A phenylalanine on a helix of the target, an ABM domain-containing protein, marked the site addressed by an 83-residue minibinder. Around it lay methionine and threonine side chains, several charged residues and a stretch of strand.

Target sequence: MIIEKAYFVIHEGLETEFEKAFSEAVELIAATNGYQHYTLTKSIEAERKYMIFIEWDSLAAHTEGFMNSQRFEQFTKKMDPYLEHVEMEHLVQIHSDK

Starting binder sequence: SELEVLAEEMRSLGRLMMNFGRRRERRKAKAAKAAKAAKGGKAAKIAKAAKEQEKADERFMNFLSNLLIQTYNKYEEAEKQQQ

A model of the two together, with the target as the first chain:
Amino acid sequence: MIIEKAYFVIHEGLETEFEKAFSEAVELIAATNGYQHYTLTKSIEAERKYMIFIEWDSLAAHTEGFMNSQRFEQFTKKMDPYLEHVEMEHLVQIHSDK
Amino acid sequence: SELEVLAEEMRSLGRLMMNFGRRRERRKAKAAKAAKAAKGGKAAKIAKAAKEQEKADERFMNFLSNLLIQTYNKYEEAEKQQQ
């Protein structure tokens, strides 16, 4: 299992719109074979800073299944009006209580 | 290993950029054909829509390029740490 971490900085004043748009657009991610779960979080300390964690069955499910599809293009274009900055990282789960 | 994961990510991003580039060119060609076949203000409307689509496509390509650069930087960092 691979965890994708995406760090988003949202344009000033668009946070609520972004959260709604994300909840609708995430269906494009969830339609991918190998998608498991997502968690969208907002920073307590920094304004307009969000992190999403997506659990995938494998790296290939994320890279070949989702990113190499038109759903990724559609998702990214839906989010683009809100995004000031984006970074992405893949994580391996080391320990979990589940 | 970390280097193997990062290398696979770079390969995948490269394939994505190539595939998107082909889709981008097909969209441009389709719009040009449609505009040529249309008459009057309809041709202008098609051309305007194609210009807006190309702006969105350019922004998406820039997004992909940024992801590739980020992944490459992580690869270089990981390689240094394995000295």

All structures and outcomes described here were computed, and none was measured in an experiment.

In the starting design, binder L16 on helix 1 and binder F60 and F63 on helix 2 met that phenylalanine, target F72. Helix 1 also ran past target L59, T63, E64, M67 and H90, while helix 2 reached target T76, K77, D80 and the strand from V86 to M88. Each variant was compared with the parent, meaning the best design at that point.

## Variant 1: position 60

Swapping F to R at position 60 reduced predicted binding. In the parent, this helix 2 phenylalanine lay against target F72, E73 and T76. The arginine variant could not be placed reliably, so its contacts were unknown. A flexible, charged side chain was probably a poor substitute for a flat, nonpolar ring beside target F72.

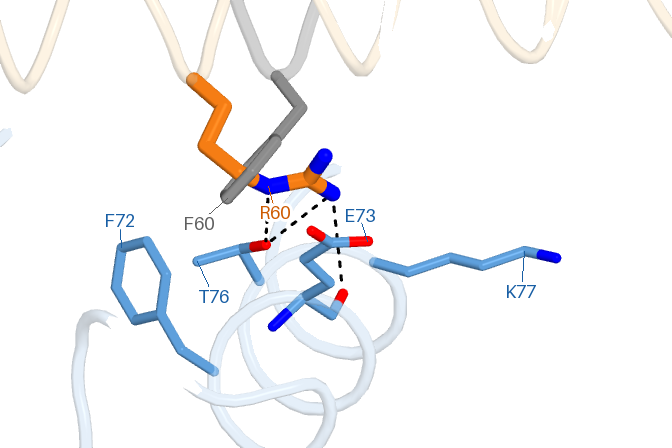
F to R at binder position 60, with the old side chain in gray, the new one in orange and target F72, E73, T76 and K77 in blue. Dashes in these pictures mark polar contacts in a single prediction; some don't hold up in repeat predictions, and the text doesn't count them.

## Variant 2: position 20

With F to N at position 20, predicted binding was essentially unchanged. The helix 1 ring had rested on target E73, which the smaller, polar asparagine only grazed. The starting design tolerated that loss of packing and remained the parent.

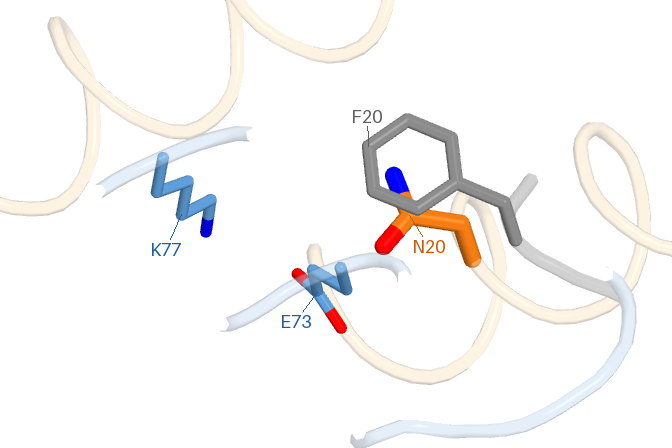
F to N at binder position 20, beside target E73 and K77.

## Variant 3: position 12

Predicted affinity held about level after S to D at position 12. The helix 1 serine had packed against target T63 and hydrogen-bonded to its backbone, whereas aspartate put a negative charge near target E64. Elsewhere, binder E8 drew away from target L59 and E64, and binder E9 stopped packing on target H90. Binder R59 gained packing on target D80, and binder K74 formed a salt bridge with target E89. These shifts may have offset one another, and the swap was not kept.

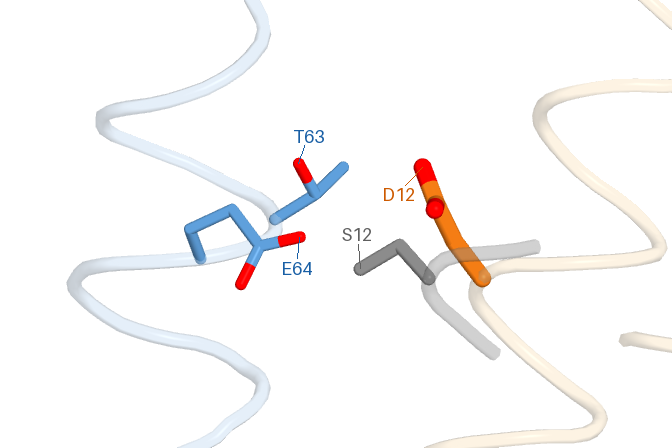
S to D at binder position 12, with target T63 and E64.

## Variant 4: position 59

Predicted affinity fell with R to A at position 59. The arginine, on helix 2, had formed a salt bridge with target D80, which alanine has neither the charge nor the length to make. Losing that pairing was a plausible cause, although the variant's placement was too uncertain to confirm it.

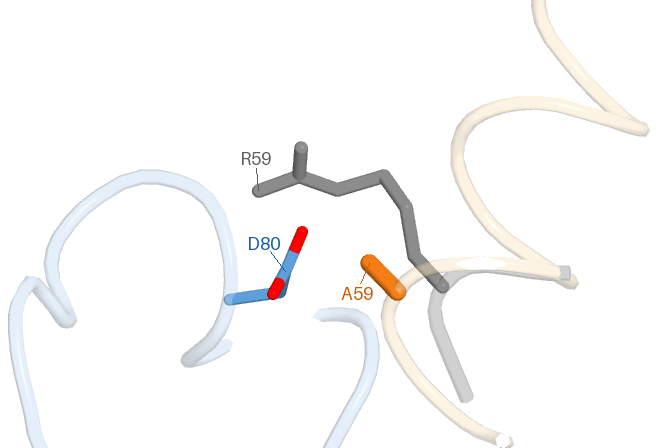
R to A at binder position 59, near target D80.

## Variant 5: position 23

The swap of R to K at position 23 left predicted binding about the same. From helix 1, the arginine had lain along target Q70 and formed a salt bridge with target E73. Lysine preserved the positive charge, but the model gave no dependable arrangement of the complex, so it was unclear whether the bridge survived. The parent was retained.

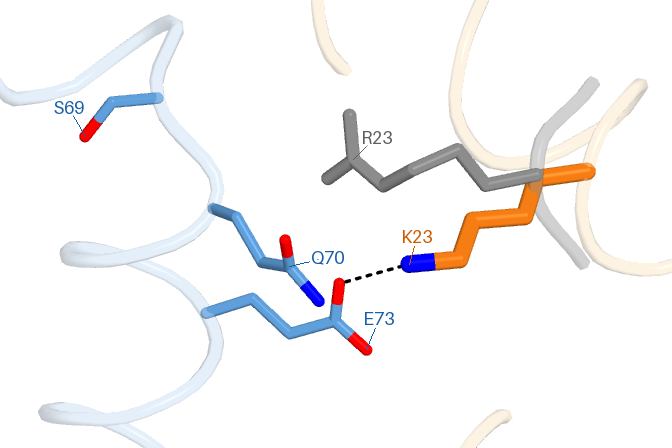
R to K at binder position 23, with target S69, Q70 and E73.

## Variant 6: position 53

Predicted binding was improved by Q to E at position 53. The helix 2 glutamine had only brushed target K77. Glutamate formed a salt bridge with that lysine, though it also sat near the like charge of target E73. Binder R59 gained packing on target D80, and binder S12 lost its packing on target T63. Opposite charges suit each other, but this comparison alone could not establish the bridge as the cause. The variant became the parent.

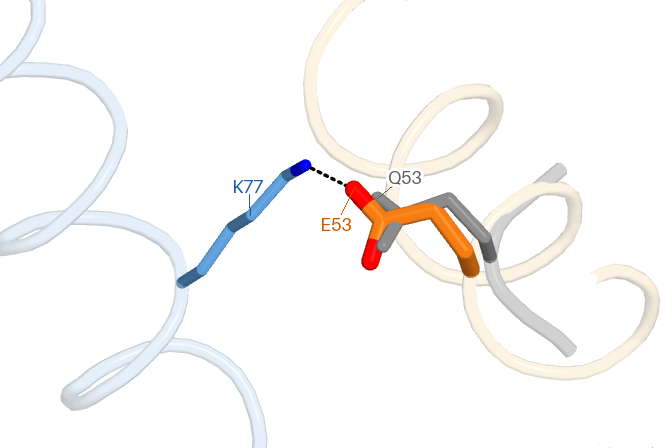
Q to E at binder position 53, beside target K77.

## Variant 7: position 53

Reversing the charge, E to K at position 53, made no appreciable difference to predicted affinity. The bridge to target K77 disappeared, as did the closeness to target E73, and lysine found no lasting partner. Binder L13 replaced binder L16 against target M67, binder S12 regained packing on target T63, and binder A56 lost its packing on target K77. Because the bridge could go at no evident cost, it seemed insufficient to explain the preceding gain. The parent kept E53.

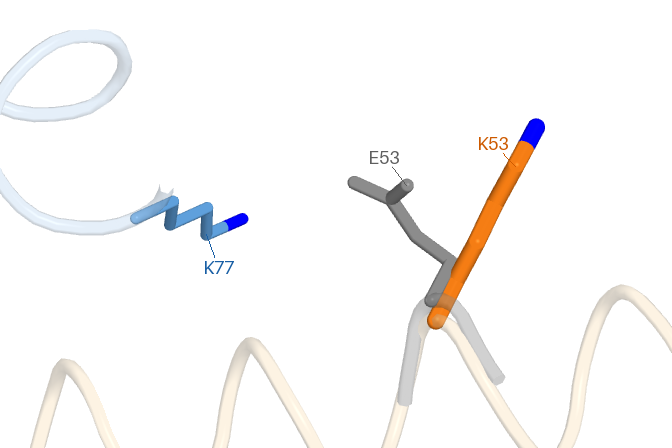
E to K at binder position 53, shown with target K77.

## Variant 8: position 9

After E to H at position 9, predicted binding was effectively unchanged. The helix 1 glutamate had both hydrogen-bonded to target H90 and packed against it, while histidine kept only the packing. A side chain able to reach target H90 appeared to be enough in this parent. The swap was not carried forward.

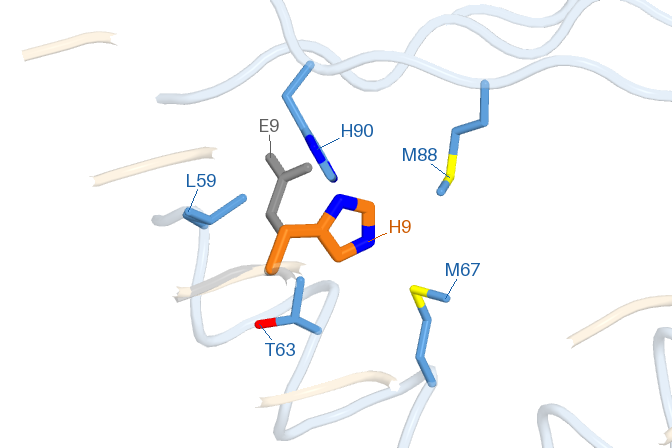
E to H at binder position 9, among target L59, T63, M67, M88 and H90.

## Variant 9: position 56

Changing A to D at position 56 lowered predicted affinity. Both residues packed against target K77 from helix 2, and binder L13 gained contact with target M67, so the contacts did not explain the decline. Aspartate formed no salt bridge with the lysine, and may have crowded negative charge beside binder E53 and D57 or suited the helix less well than alanine.

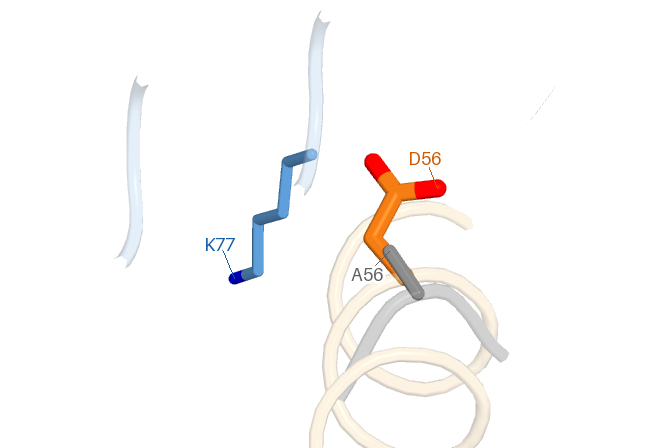
A to D at binder position 56, next to target K77.

## Variant 10: position 13

Predicted affinity rose sharply with L to F at position 13. In the parent, this helix 1 leucine scarcely reached target M67, whereas phenylalanine packed against it. Binder L64 also settled onto target F72, while binder E9 lost its packing on target H90. Aromatic rings pair well with methionine's polarizable sulfur, and the larger side chain probably filled space that leucine had left open. This variant, carrying E53 and F13, became the parent.

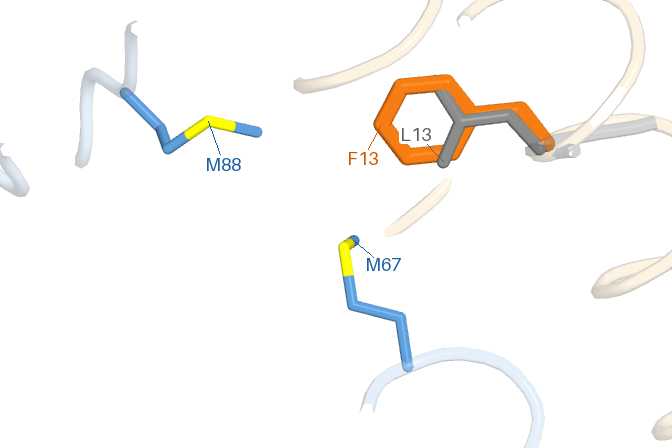
L to F at binder position 13, with target M67 and M88.

## Variant 11: position 9

The swap of E to T at position 9 greatly reduced predicted binding. Glutamate had hydrogen-bonded to target H90, which the shorter threonine hardly touched. Contacts shifted along helix 1: binder V5 and E8 packed on target L59, binder S12 moved its hydrogen bond from target E64 to the T63 backbone, and binder N19 lost its hydrogen bond to target N68. Since histidine had been tolerated, albeit in an earlier parent, reach seemed more important here than negative charge.

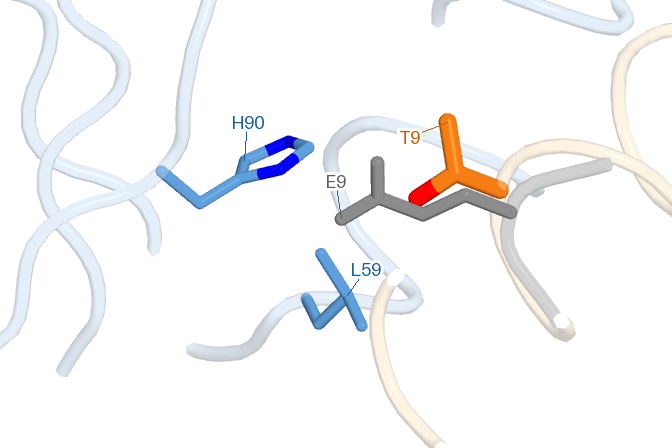
E to T at binder position 9, near target L59 and H90.

## Variant 12: position 20

With F to L at position 20, predicted affinity fell steeply. Leucine made only glancing contact with target E73, where the ring had packed. Binder S12 lost its hydrogen bond to target E64, while binder E8 and E9 gained packing on target L59 and H90, respectively. Asparagine had given up the same packing on target E73 without penalty, so that loss alone was not an explanation. The ring may have mattered more in this parent, or leucine may have carried a cost of its own.

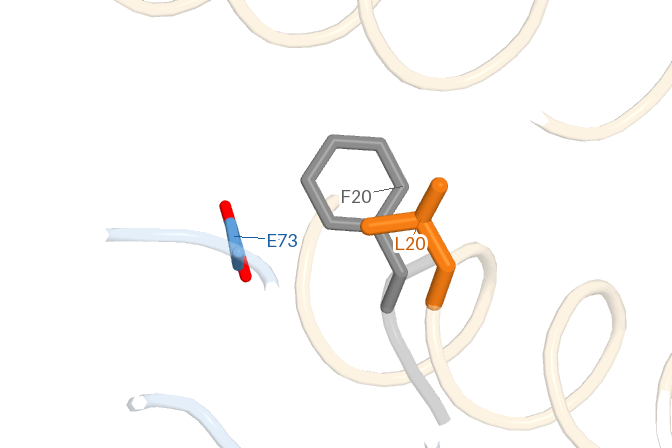
F to L at binder position 20, beside target E73.

## Variant 13: position 16

Predicted binding was much reduced by L to A at position 16. The helix 1 leucine had spanned target M67 and F72, but alanine merely skimmed target M67 and N68. Binder S12 and N19 lost their hydrogen bonds to target E64 and N68. New packing by binder V5 and E8 on target L59, and by binder E9 on target H90, did not compensate. The small side chain probably left a gap in the nonpolar center of the interface.

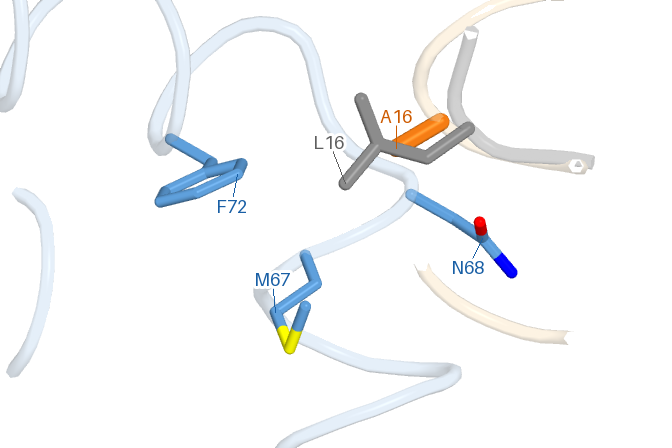
L to A at binder position 16, with target M67, N68 and F72.

## Variant 14: position 69

Swapping I to G at position 69 left predicted affinity roughly where it was. Neither residue made sustained contact with the target from this part of helix 2, which probably accounted for the tolerance. Glycine generally destabilizes helices, but no such cost was evident here. The parent kept its isoleucine.

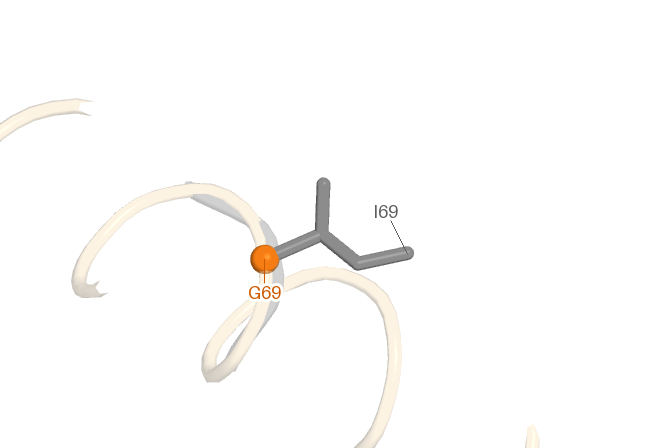
I to G at binder position 69, with no target residue close enough to be drawn.

## Variant 15: position 15

A fall in predicted affinity followed R to Q at position 15. The helix 1 arginine had formed a salt bridge with target E64, whereas neutral glutamine made only faint contact with target N68. The positive charge was probably useful because target E64 also lay near the acidic binder E8.

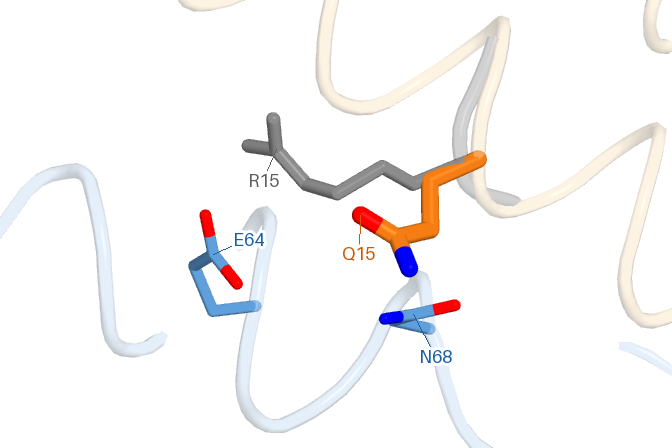
R to Q at binder position 15, near target E64 and N68.

## Variant 16: position 63

For F to S at position 63, predicted binding was strongly reduced. The helix 2 ring had packed against target F72, T76 and V86, joining the helical and strand parts of the site. Serine only brushed target T76 and D80, although binder E9 regained packing on target H90. A small, polar side chain presumably left this largely nonpolar patch uncovered.

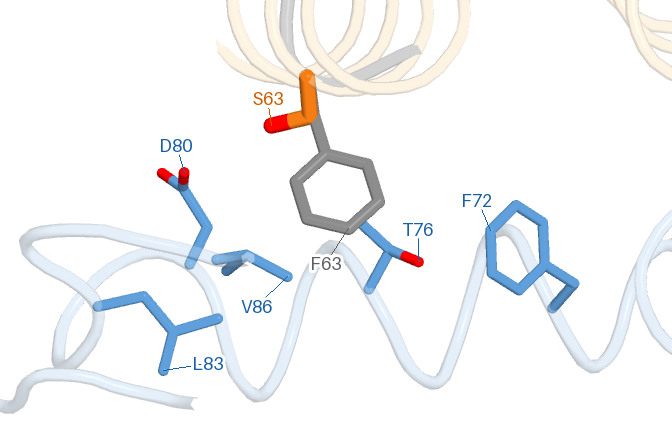
F to S at binder position 63, among target F72, T76, D80, L83 and V86.

## Variant 17: position 60

Predicted affinity dropped markedly after F to E at position 60. The ring that had covered target F72, E73 and T76 was gone, and no trustworthy arrangement emerged for the variant. Glutamate would have offered less nonpolar surface and might have been repelled by target E73, though neither effect could be checked.

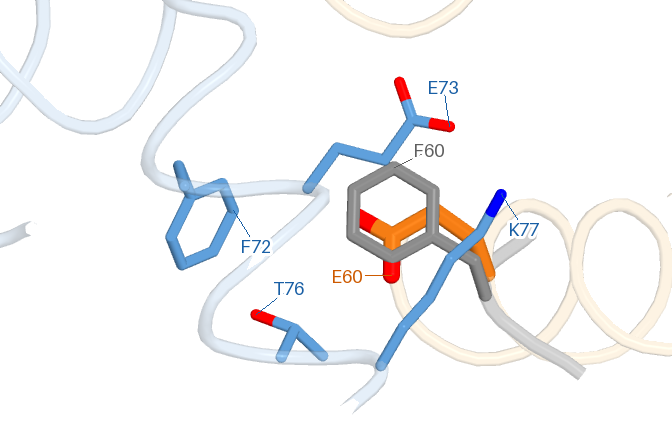
F to E at binder position 60, with the variant laid onto the parent's pose beside target F72, E73, T76 and K77.

## Variant 18: position 60

Exchanging F to L at position 60 reduced predicted binding. Leucine still packed against target F72 and T76, but no longer against E73. Binder L16 and A56 lost their packing on target F72 and K77, respectively, binder D57 drew away from target E73, and binder L67 gained contact with target M88. Together with the arginine and glutamate variants, this suggested that nonpolar character preserved part of the fit, while the broad ring filled the position best.

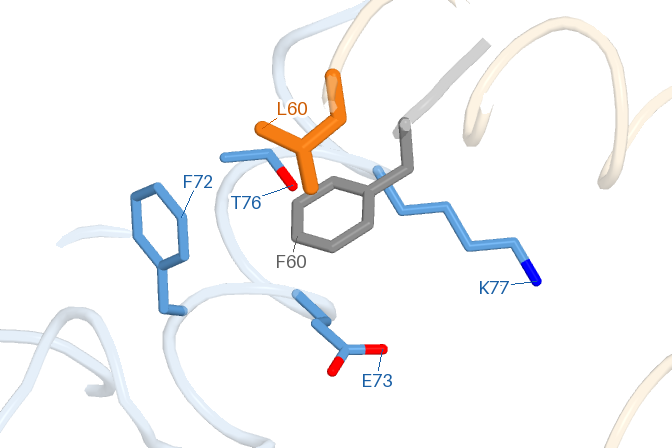
F to L at binder position 60, with target F72, E73, T76 and K77.

## The resulting design and the target's preferences

The best design was variant 10, which combined Q to E at position 53 with L to F at position 13. Its predicted binding was greatly improved over the start, and its interface was modelled with confidence.

Final binder sequence: SELEVLAEEMRSFGRLMMNFGRRRERRKAKAAKAAKAAKGGKAAKIAKAAKEEEKADERFMNFLSNLLIQTYNKYEEAEKQQQ

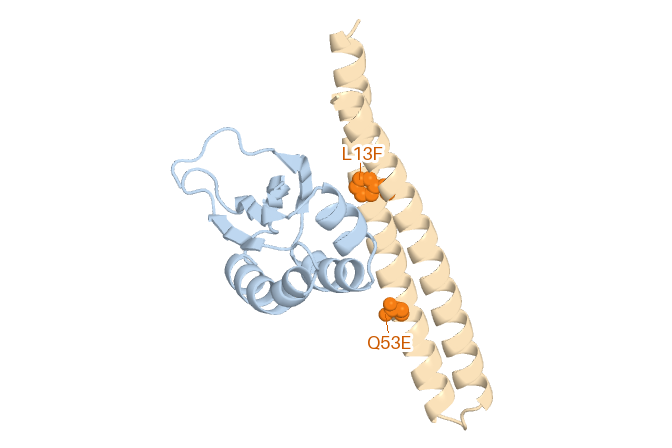
The whole final complex, with the target in pale blue, the binder in pale orange and the changed binder side chains, F13 and E53, as orange spheres.

The predictions favored large nonpolar side chains at the center: binder F13 on target M67, binder L16 across target M67 and F72, and binder F60 and F63 over target F72 and T76. Around that center they favored arginines at binder positions 15 and 59, facing target E64 and D80, and a side chain at position 9 long enough to reach target H90. Glutamate was preferred to glutamine at binder position 53, although lysine did about as well, and binder F20 was worth retaining in the final background.

The swaps to avoid, by these predictions, were those that shrank binder positions 16 or 63, put a charge at 60, replaced the rings at 20 or 60 with leucine, shortened 9 to threonine, neutralized 15 or 59, or placed aspartate at 56.